A tyrosine beside a cluster of histidines is the landmark of this site on the target, a DinB family protein from a Gemmatimonadota bacterium. All structures and binding effects below were predicted by computer, and none was measured in a lab.

Target sequence (possibly a single domain): MLPTLLHHLIWADLRTASALDSIAEPPAELLRTWGHLLAAEATWLARLAGREPEVPIWPTLDREACRALMVRNHDELRRWAAAPSADLDATVAYANSRGTRFENRVSDILHHVAMHGMYHRGQVAQEVRRLGGEPVSTDLIFYLREQ

Starting minibinder, 94 residues: SLKEEFEKELEKFLEKLEKIGEFFEKNGGSFGKNFLEAFKDFLRQFMETLKKEMGNLEEAIRFIRIFSKLFLEDMEEEYGKNEELKKLLKELKN

Predicted complex (target, then binder):
């Protein structure tokens, strides 16, 4: 169910942000990877809204700017999680960064955003573990057991 | 059968992920072999859950195809400056 996946995304991002807080001086590369995850969310949300993306796909953000972007993303994702079926079944047209045009169902894009987030959270978790930080699980199955 | 088509489409996507993982392992990328295997296991579980919730194998097959295309487009946007990876992604889109 799409709302469940979007709420998992929000929950998982918050846990990942907490894991990043366990590293007192995160290297620039770790913040770059975390910022990319959030920028990808923001890019897809902008495409869904017919807006131009507000951040580059590989931004340079400090910890506070990442948190601000995450909160903005989550506000939009919560609105989509509550959206009526007619809005989720609609199509949206957009162009990617190379100018290639697409038309996709809103619900397909939102499923993709949830899955893409799982992929990039894996990258962040790997880097946190490598740096000796506090690992966290963000697996969908683990989330579903807690509900 | 639709069941066979679902499995075929899922395996096609998993094979694409394997080739991307092999590229990153060979070239010292950020993807580890263990991460890729965990992601593939998760993807199998996710697609089975989605199949159950959709209740329609045709919709599940459609979704795998769309997700595969969007994933490859994201990889191109994220890593498009690497000419060897760009060539691989173009081959995988075929």
């Amino acid at each position: 169910m799409l709302p469940t996946l979007l709420h998992h995304l929000i929950w998982a991002d918050l846990r990942t942000a907490s894991a990043l807080d366990s590293i007192a001086e995160p290297p620039a590369e770790l913040l770059r990877t975390w910022g990319h995850l959030l920028a990808a969310e923001a890019t897809w949300l902008a495409r869904l809204a017919g807006r131009e993306p507000e951040v580059p796909i590989w931004p340079t953000l400090d910890r506070e700017a990442c948190r601000a972007l995450m909160v903005r993303n989550h506000d939009e994702l919560r609105r989509w999680a509550a959206a009526p079926s007619a809005d989720l079944d609609a199509t949206v047209a957009y162009a990617n960064s190379r100018g290639t045009r697409f038309e996709n169902r809103v619900s397909d894009i939102l499923h993709h955003v949830a899955m893409h987030g799982m992929y990039h959270r894996g990258q962040v978790a790997q880097e946190v573990r490598r740096l000796g930080g506090e690992p966290v699980s963000t697996d969908l199955i683990f989330y579903l057991r807690e509900q | 059968s639709l069941k066979e088509e679902f499995e075929k489409e899922l395996e096609k996507f998993l094979e694409k992920l394997e080739k991307i993982g092999e590229f990153f392992e060979k070239n010292g990328g950020s993807f580890g072999k263990n991460f890729l295997e965990a992601f593939k296991d998760f993807l199998r579980q996710f697609m089975e859950t989605l199949k159950k919730e959709m209740g329609n194998l045709e919709e599940a097959i459609r979704f795998i195809r769309i997700f595969s295309k969007l994933f490859l487009e994201d990889m191109e946007e994220e890593y498009g400056k690497n000419e060897e990876l760009k060539k691989l992604l173009k081959e995988l889109k075929n």

The binder's second helix and the loop before it lay along that tyrosine, target Y119, and the neighboring M115 and M118. Its third helix ran past target H111, H112 and H116 toward R47. Each variant was compared with the parent sequence, meaning the best design up to that point.

The first variant combined E73K and D74E in helix 3. Binder E73 had rested against target F102, while D74 touched target W44 and H116 and hydrogen-bonded to H112. With these changes, the binder was predicted to hold the target far less firmly, and the parent stayed. No reliable bound arrangement emerged. Either the charge reversal or the longer acid among the histidines could have been responsible.

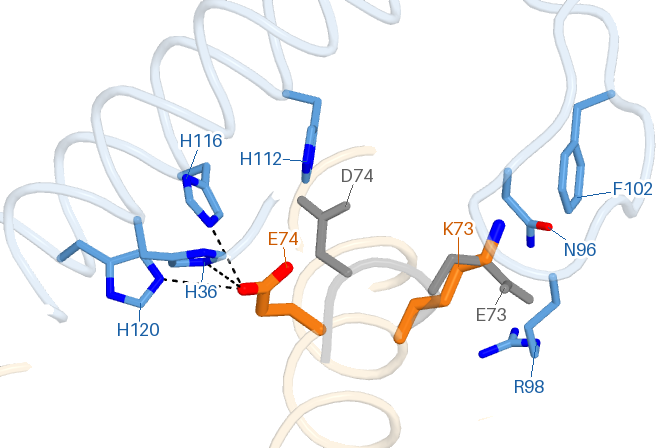
E73K and D74E near target F102, H112 and H116, with old side chains in gray, new ones in orange and target residues in blue. The close-ups each come from a single predicted structure, whose polar contacts are dashed; the discussion ignores those that don't recur across predictions.

Next came L70D, at a helix 3 leucine that leaned on target H112. Introduced into the parent, it produced a large predicted loss in binding and was dropped. The complex could not be modelled with confidence. Aspartate probably paid heavily for shedding water where a hydrocarbon had sat.

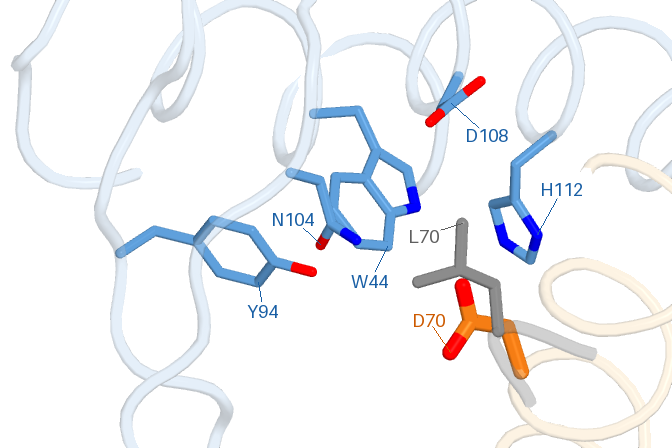
L70D with target W44, D108 and H112.

S30T and E77R were tried together. Binder loop residue S30 only grazed target Q123 and Q126, whereas E77, in helix 3, formed a salt bridge with target R47, touched N96 and hydrogen-bonded to S97. Swapped into the parent, the pair severely impaired predicted binding and was discarded. Its placement on the target was uncertain. An arginine facing target R47 was the likelier culprit, though it was not tested alone.

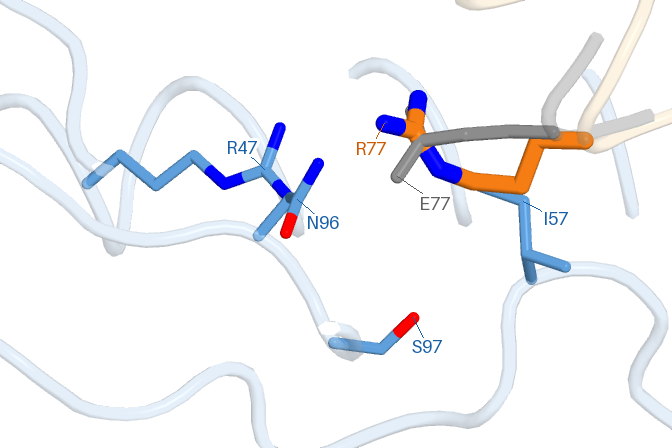
E77R with target R47, N96 and S97.

F63M and F67L replaced two rings on helix 3, the first lying against target H111 and the second against H112 and M115. In this variant, the modelled bond with the target was much stronger, and it became the parent. M63 kept the H111 contact, and L67 reached all three residues. Binder F13 and F71 also gained target M115, which F42 lost, and binder L50 reached H111. Slimmer side chains may have let the helices settle closer.

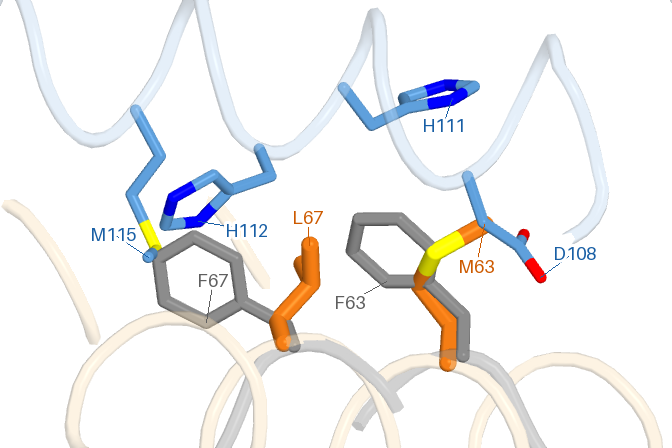
F63M and F67L with target H111, H112 and M115.

F42K changed a helix 2 ring that now touched only target M118. With it in place, predicted binding rose, and it was carried forward. The lysine made a salt bridge with target D139, while binder F39 took over contact with M118. The design apparently gained a charge pair without leaving the methionine bare.

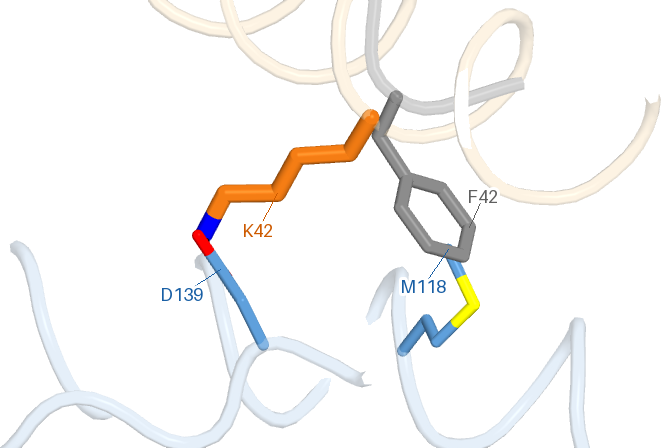
F42K with target M118 and D139.

L67F restored the ring where the binder's leucine touched target H111, H112 and M115. Computed binding was likely worse than the parent's, so leucine stayed. The ring reached target H116 but lost H111, and although binder helix 2 found some new contacts, F13 and L43 lost target M115 and L50 lost H111. This suggested that the smaller side chain fitted better and had contributed to the earlier paired gain.

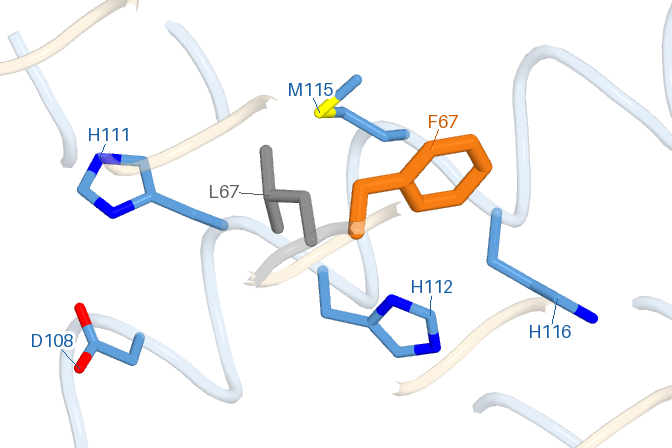
L67F with target H111, H112, M115 and H116.

L36F enlarged a helix 2 residue that had no consistent contact with the target. With this change, the binder was predicted to grip more firmly, and the variant became the parent. F36 lay against target Y119, although binder Y79 lost target W58. The larger ring probably bridged a gap to the tyrosine that leucine could not fill.

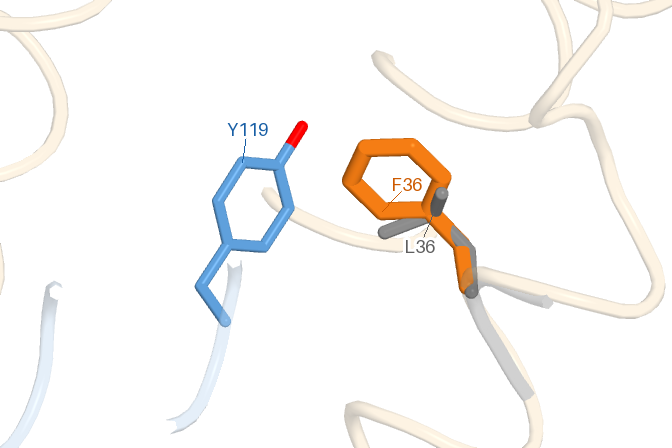
L36F with target Y119.

F35L and F39P altered the same helix. Binder F35 had covered target Y119, G122 and Q123, and F39 had covered M118 and Y119. Together they produced a large loss in predicted binding and were not kept. L35 merely brushed Y119 and Q123, P39 retained only Y119, and binder F36 lost the tyrosine too. Less aromatic surface and a proline distorting the helix were both plausible causes.

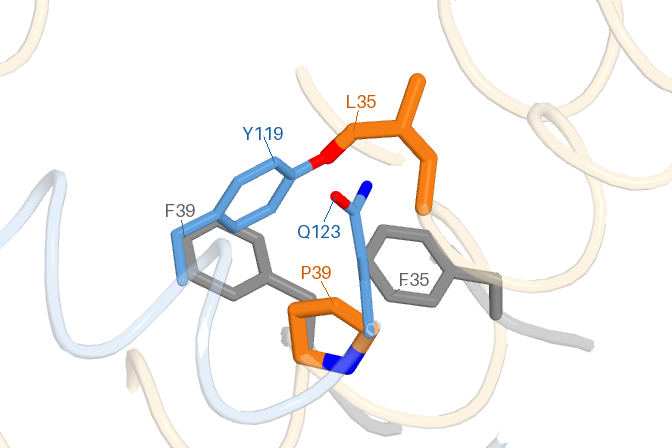
F35L and F39P with target Y119 and Q123, the old binder laid onto the new pose.

M54L changed a helix 2 residue that just skimmed target H111. The swap did not appreciably alter predicted binding, and the parent stayed. Leucine made no lasting contact, and binder L50 lost target L5. Position 54 seemed too peripheral for the difference to matter.

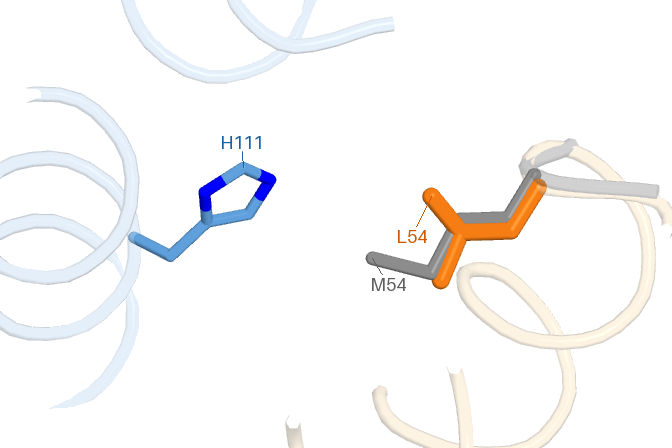
M54L with target H111.

F31H was paired with F36L. Binder loop residue F31 had rested on target Q123, Q126 and E127, and F36 on Y119. The predicted bond was weaker than in the parent, which was retained. H31 hydrogen-bonded to target Y119 and Q123 and binder Y79 regained target W58, but L36 hardly reached Y119. Undoing the earlier gain at 36 could have explained the loss, leaving the histidine's own effect unclear.

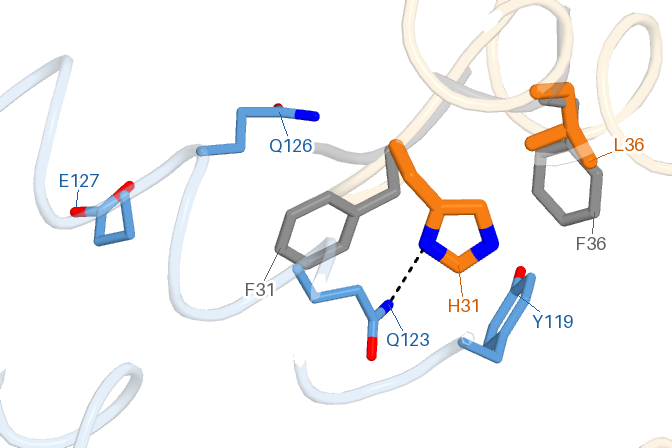
F31H and F36L with target Y119, Q123, Q126 and E127.

F46Q was combined with E77R. Binder F46, in helix 2, sat among target L5, M115, M118 and L140, and E77 still paired with target R47. With both changes in place, predicted binding fell sharply, and neither was kept. No dependable complex was found. A polar amide in a greasy patch may have hurt, but both variants containing R77 had now collapsed, pointing again to charge repulsion.

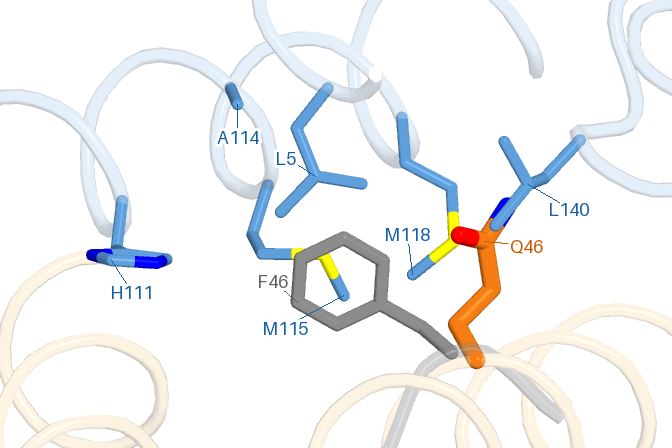
F46Q with target L5, M115, M118 and L140.

F31P and F39Q removed the binder ring lying on target Q123, Q126 and E127 and the one on M118 and Y119. Modelled binding was likely worse than the parent's, and the pair was set aside. P31 only grazed target Q126, Q39 kept Y119 but not M118, and binder F71 lost Y119. Thinner coverage around the tyrosine was a reasonable explanation, though neither change was isolated.

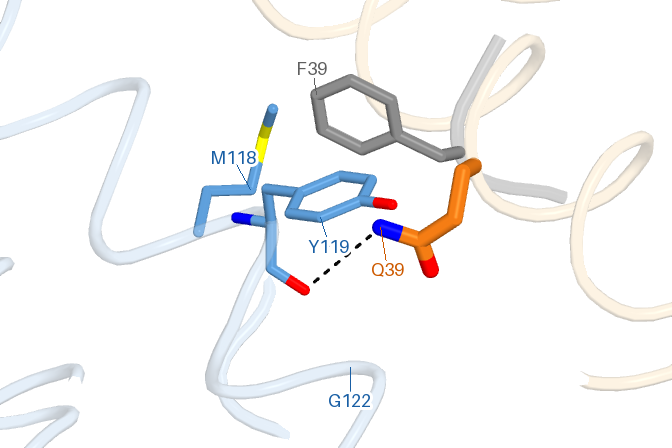
F39Q with target M118, Y119 and G122.

F46G and G80N came next. Binder F46 occupied the patch of target L5, M115, M118 and L140, and the backbone of loop residue G80 hydrogen-bonded to target R98. The binder was predicted to hold on about as firmly, so the parent stayed. Neither new residue kept a regular contact, while binder K42 gained target M118 and E78 hydrogen-bonded to target H120. The contacts did not really explain why losing so large a ring was tolerated.

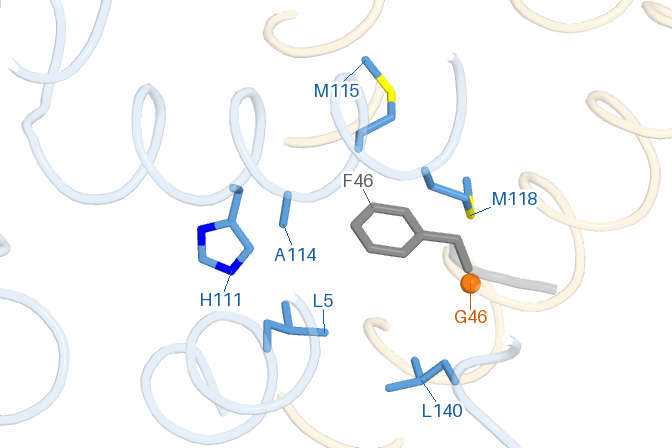
F46G with target L5, M115, M118 and L140.

E76M replaced a helix 3 acid in marginal contact with target R98. It produced no real net change in predicted binding and was not adopted. Methionine was just as loosely associated with R98, and binder E78 gained a hydrogen bond to target H120. The charge at 76 had evidently contributed little in this parent.

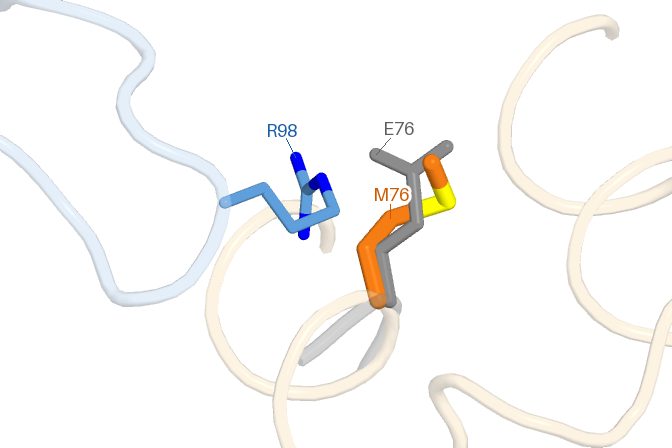
E76M with target R98.

E77D shortened the binder acid that engaged target R47, N96 and S97. The swap left predicted binding essentially unaltered, and glutamate stayed. Aspartate lost the hydrogen bond to the S97 backbone but kept one to its side chain, along with the R47 salt bridge and N96 contact. Charge seemed to matter more than length here.

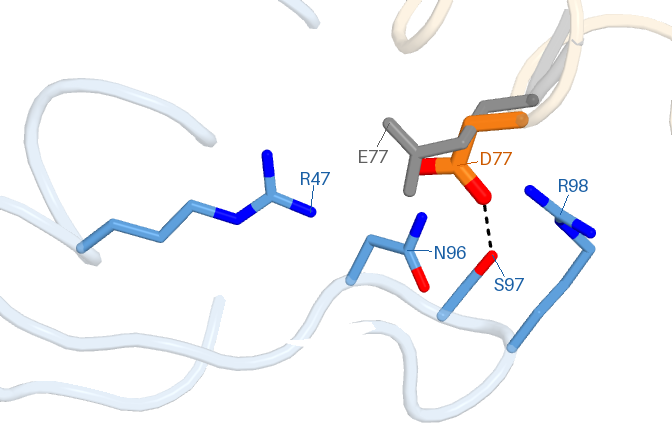
E77D with target R47, N96 and S97.

I66N changed a helix 3 residue resting against target D108. The modelled bond was about as strong as in the parent, which was kept. Asparagine hydrogen-bonded to D108, presumably making up for the lost nonpolar contact.

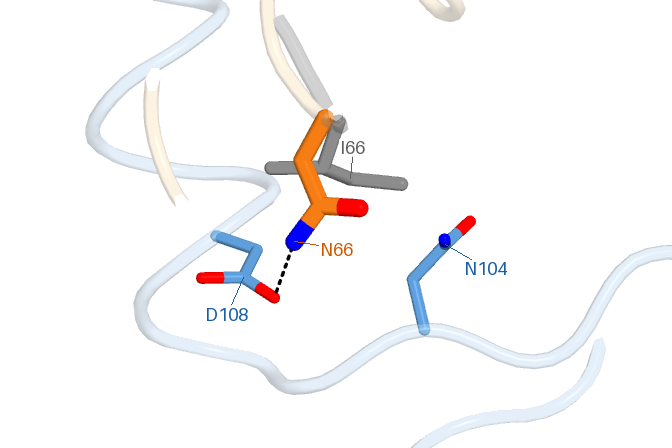
I66N with target N104 and D108.

The best design overall was therefore the L36F variant, which also carried F42K, F63M and F67L. It had a confidently modelled interface and far better predicted binding than the start.

Final sequence: SLKEEFEKELEKFLEKLEKIGEFFEKNGGSFGKNFFEAFKDKLRQFMETLKKEMGNLEEAIRMIRILSKLFLEDMEEEYGKNEELKKLLKELKN

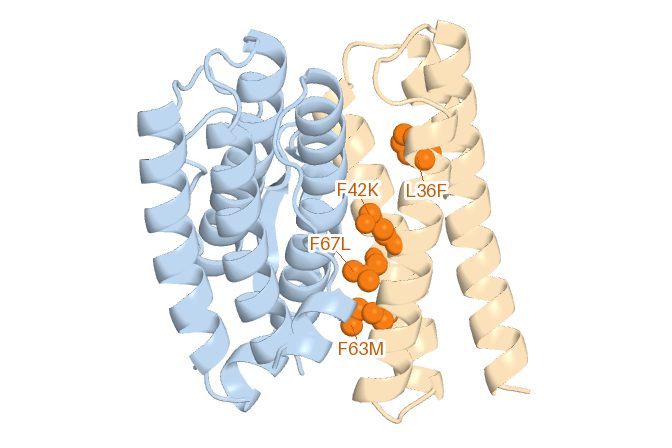
The final complex, with the target in pale blue, the binder in pale orange and side chains that differ from the start as orange spheres.

For this target, the predictions favored aromatic cover around Y119 and its neighbors, supplied by binder phenylalanines at 31, 35, 36 and 39, although only 36 was tested singly. Over target H111, H112 and M115 they favored slimmer nonpolar side chains: leucine at binder positions 67 and 70, with methionine at 63 as part of a successful pair. They also favored matched charges, with lysine at binder 42 facing target D139 and either acid at 77 facing target R47. Binder D74 and E78 supplied hydrogen bonds to the target's histidines, while 54, 66, 76 and, surprisingly, 46 each tolerated a substitution. The predictions argued against aspartate at 70 and phenylalanine at 67 and, on evidence from paired changes only, against arginine at 77, E73K with D74E, and stripping rings from the tyrosine patch, especially with a proline in helix 2.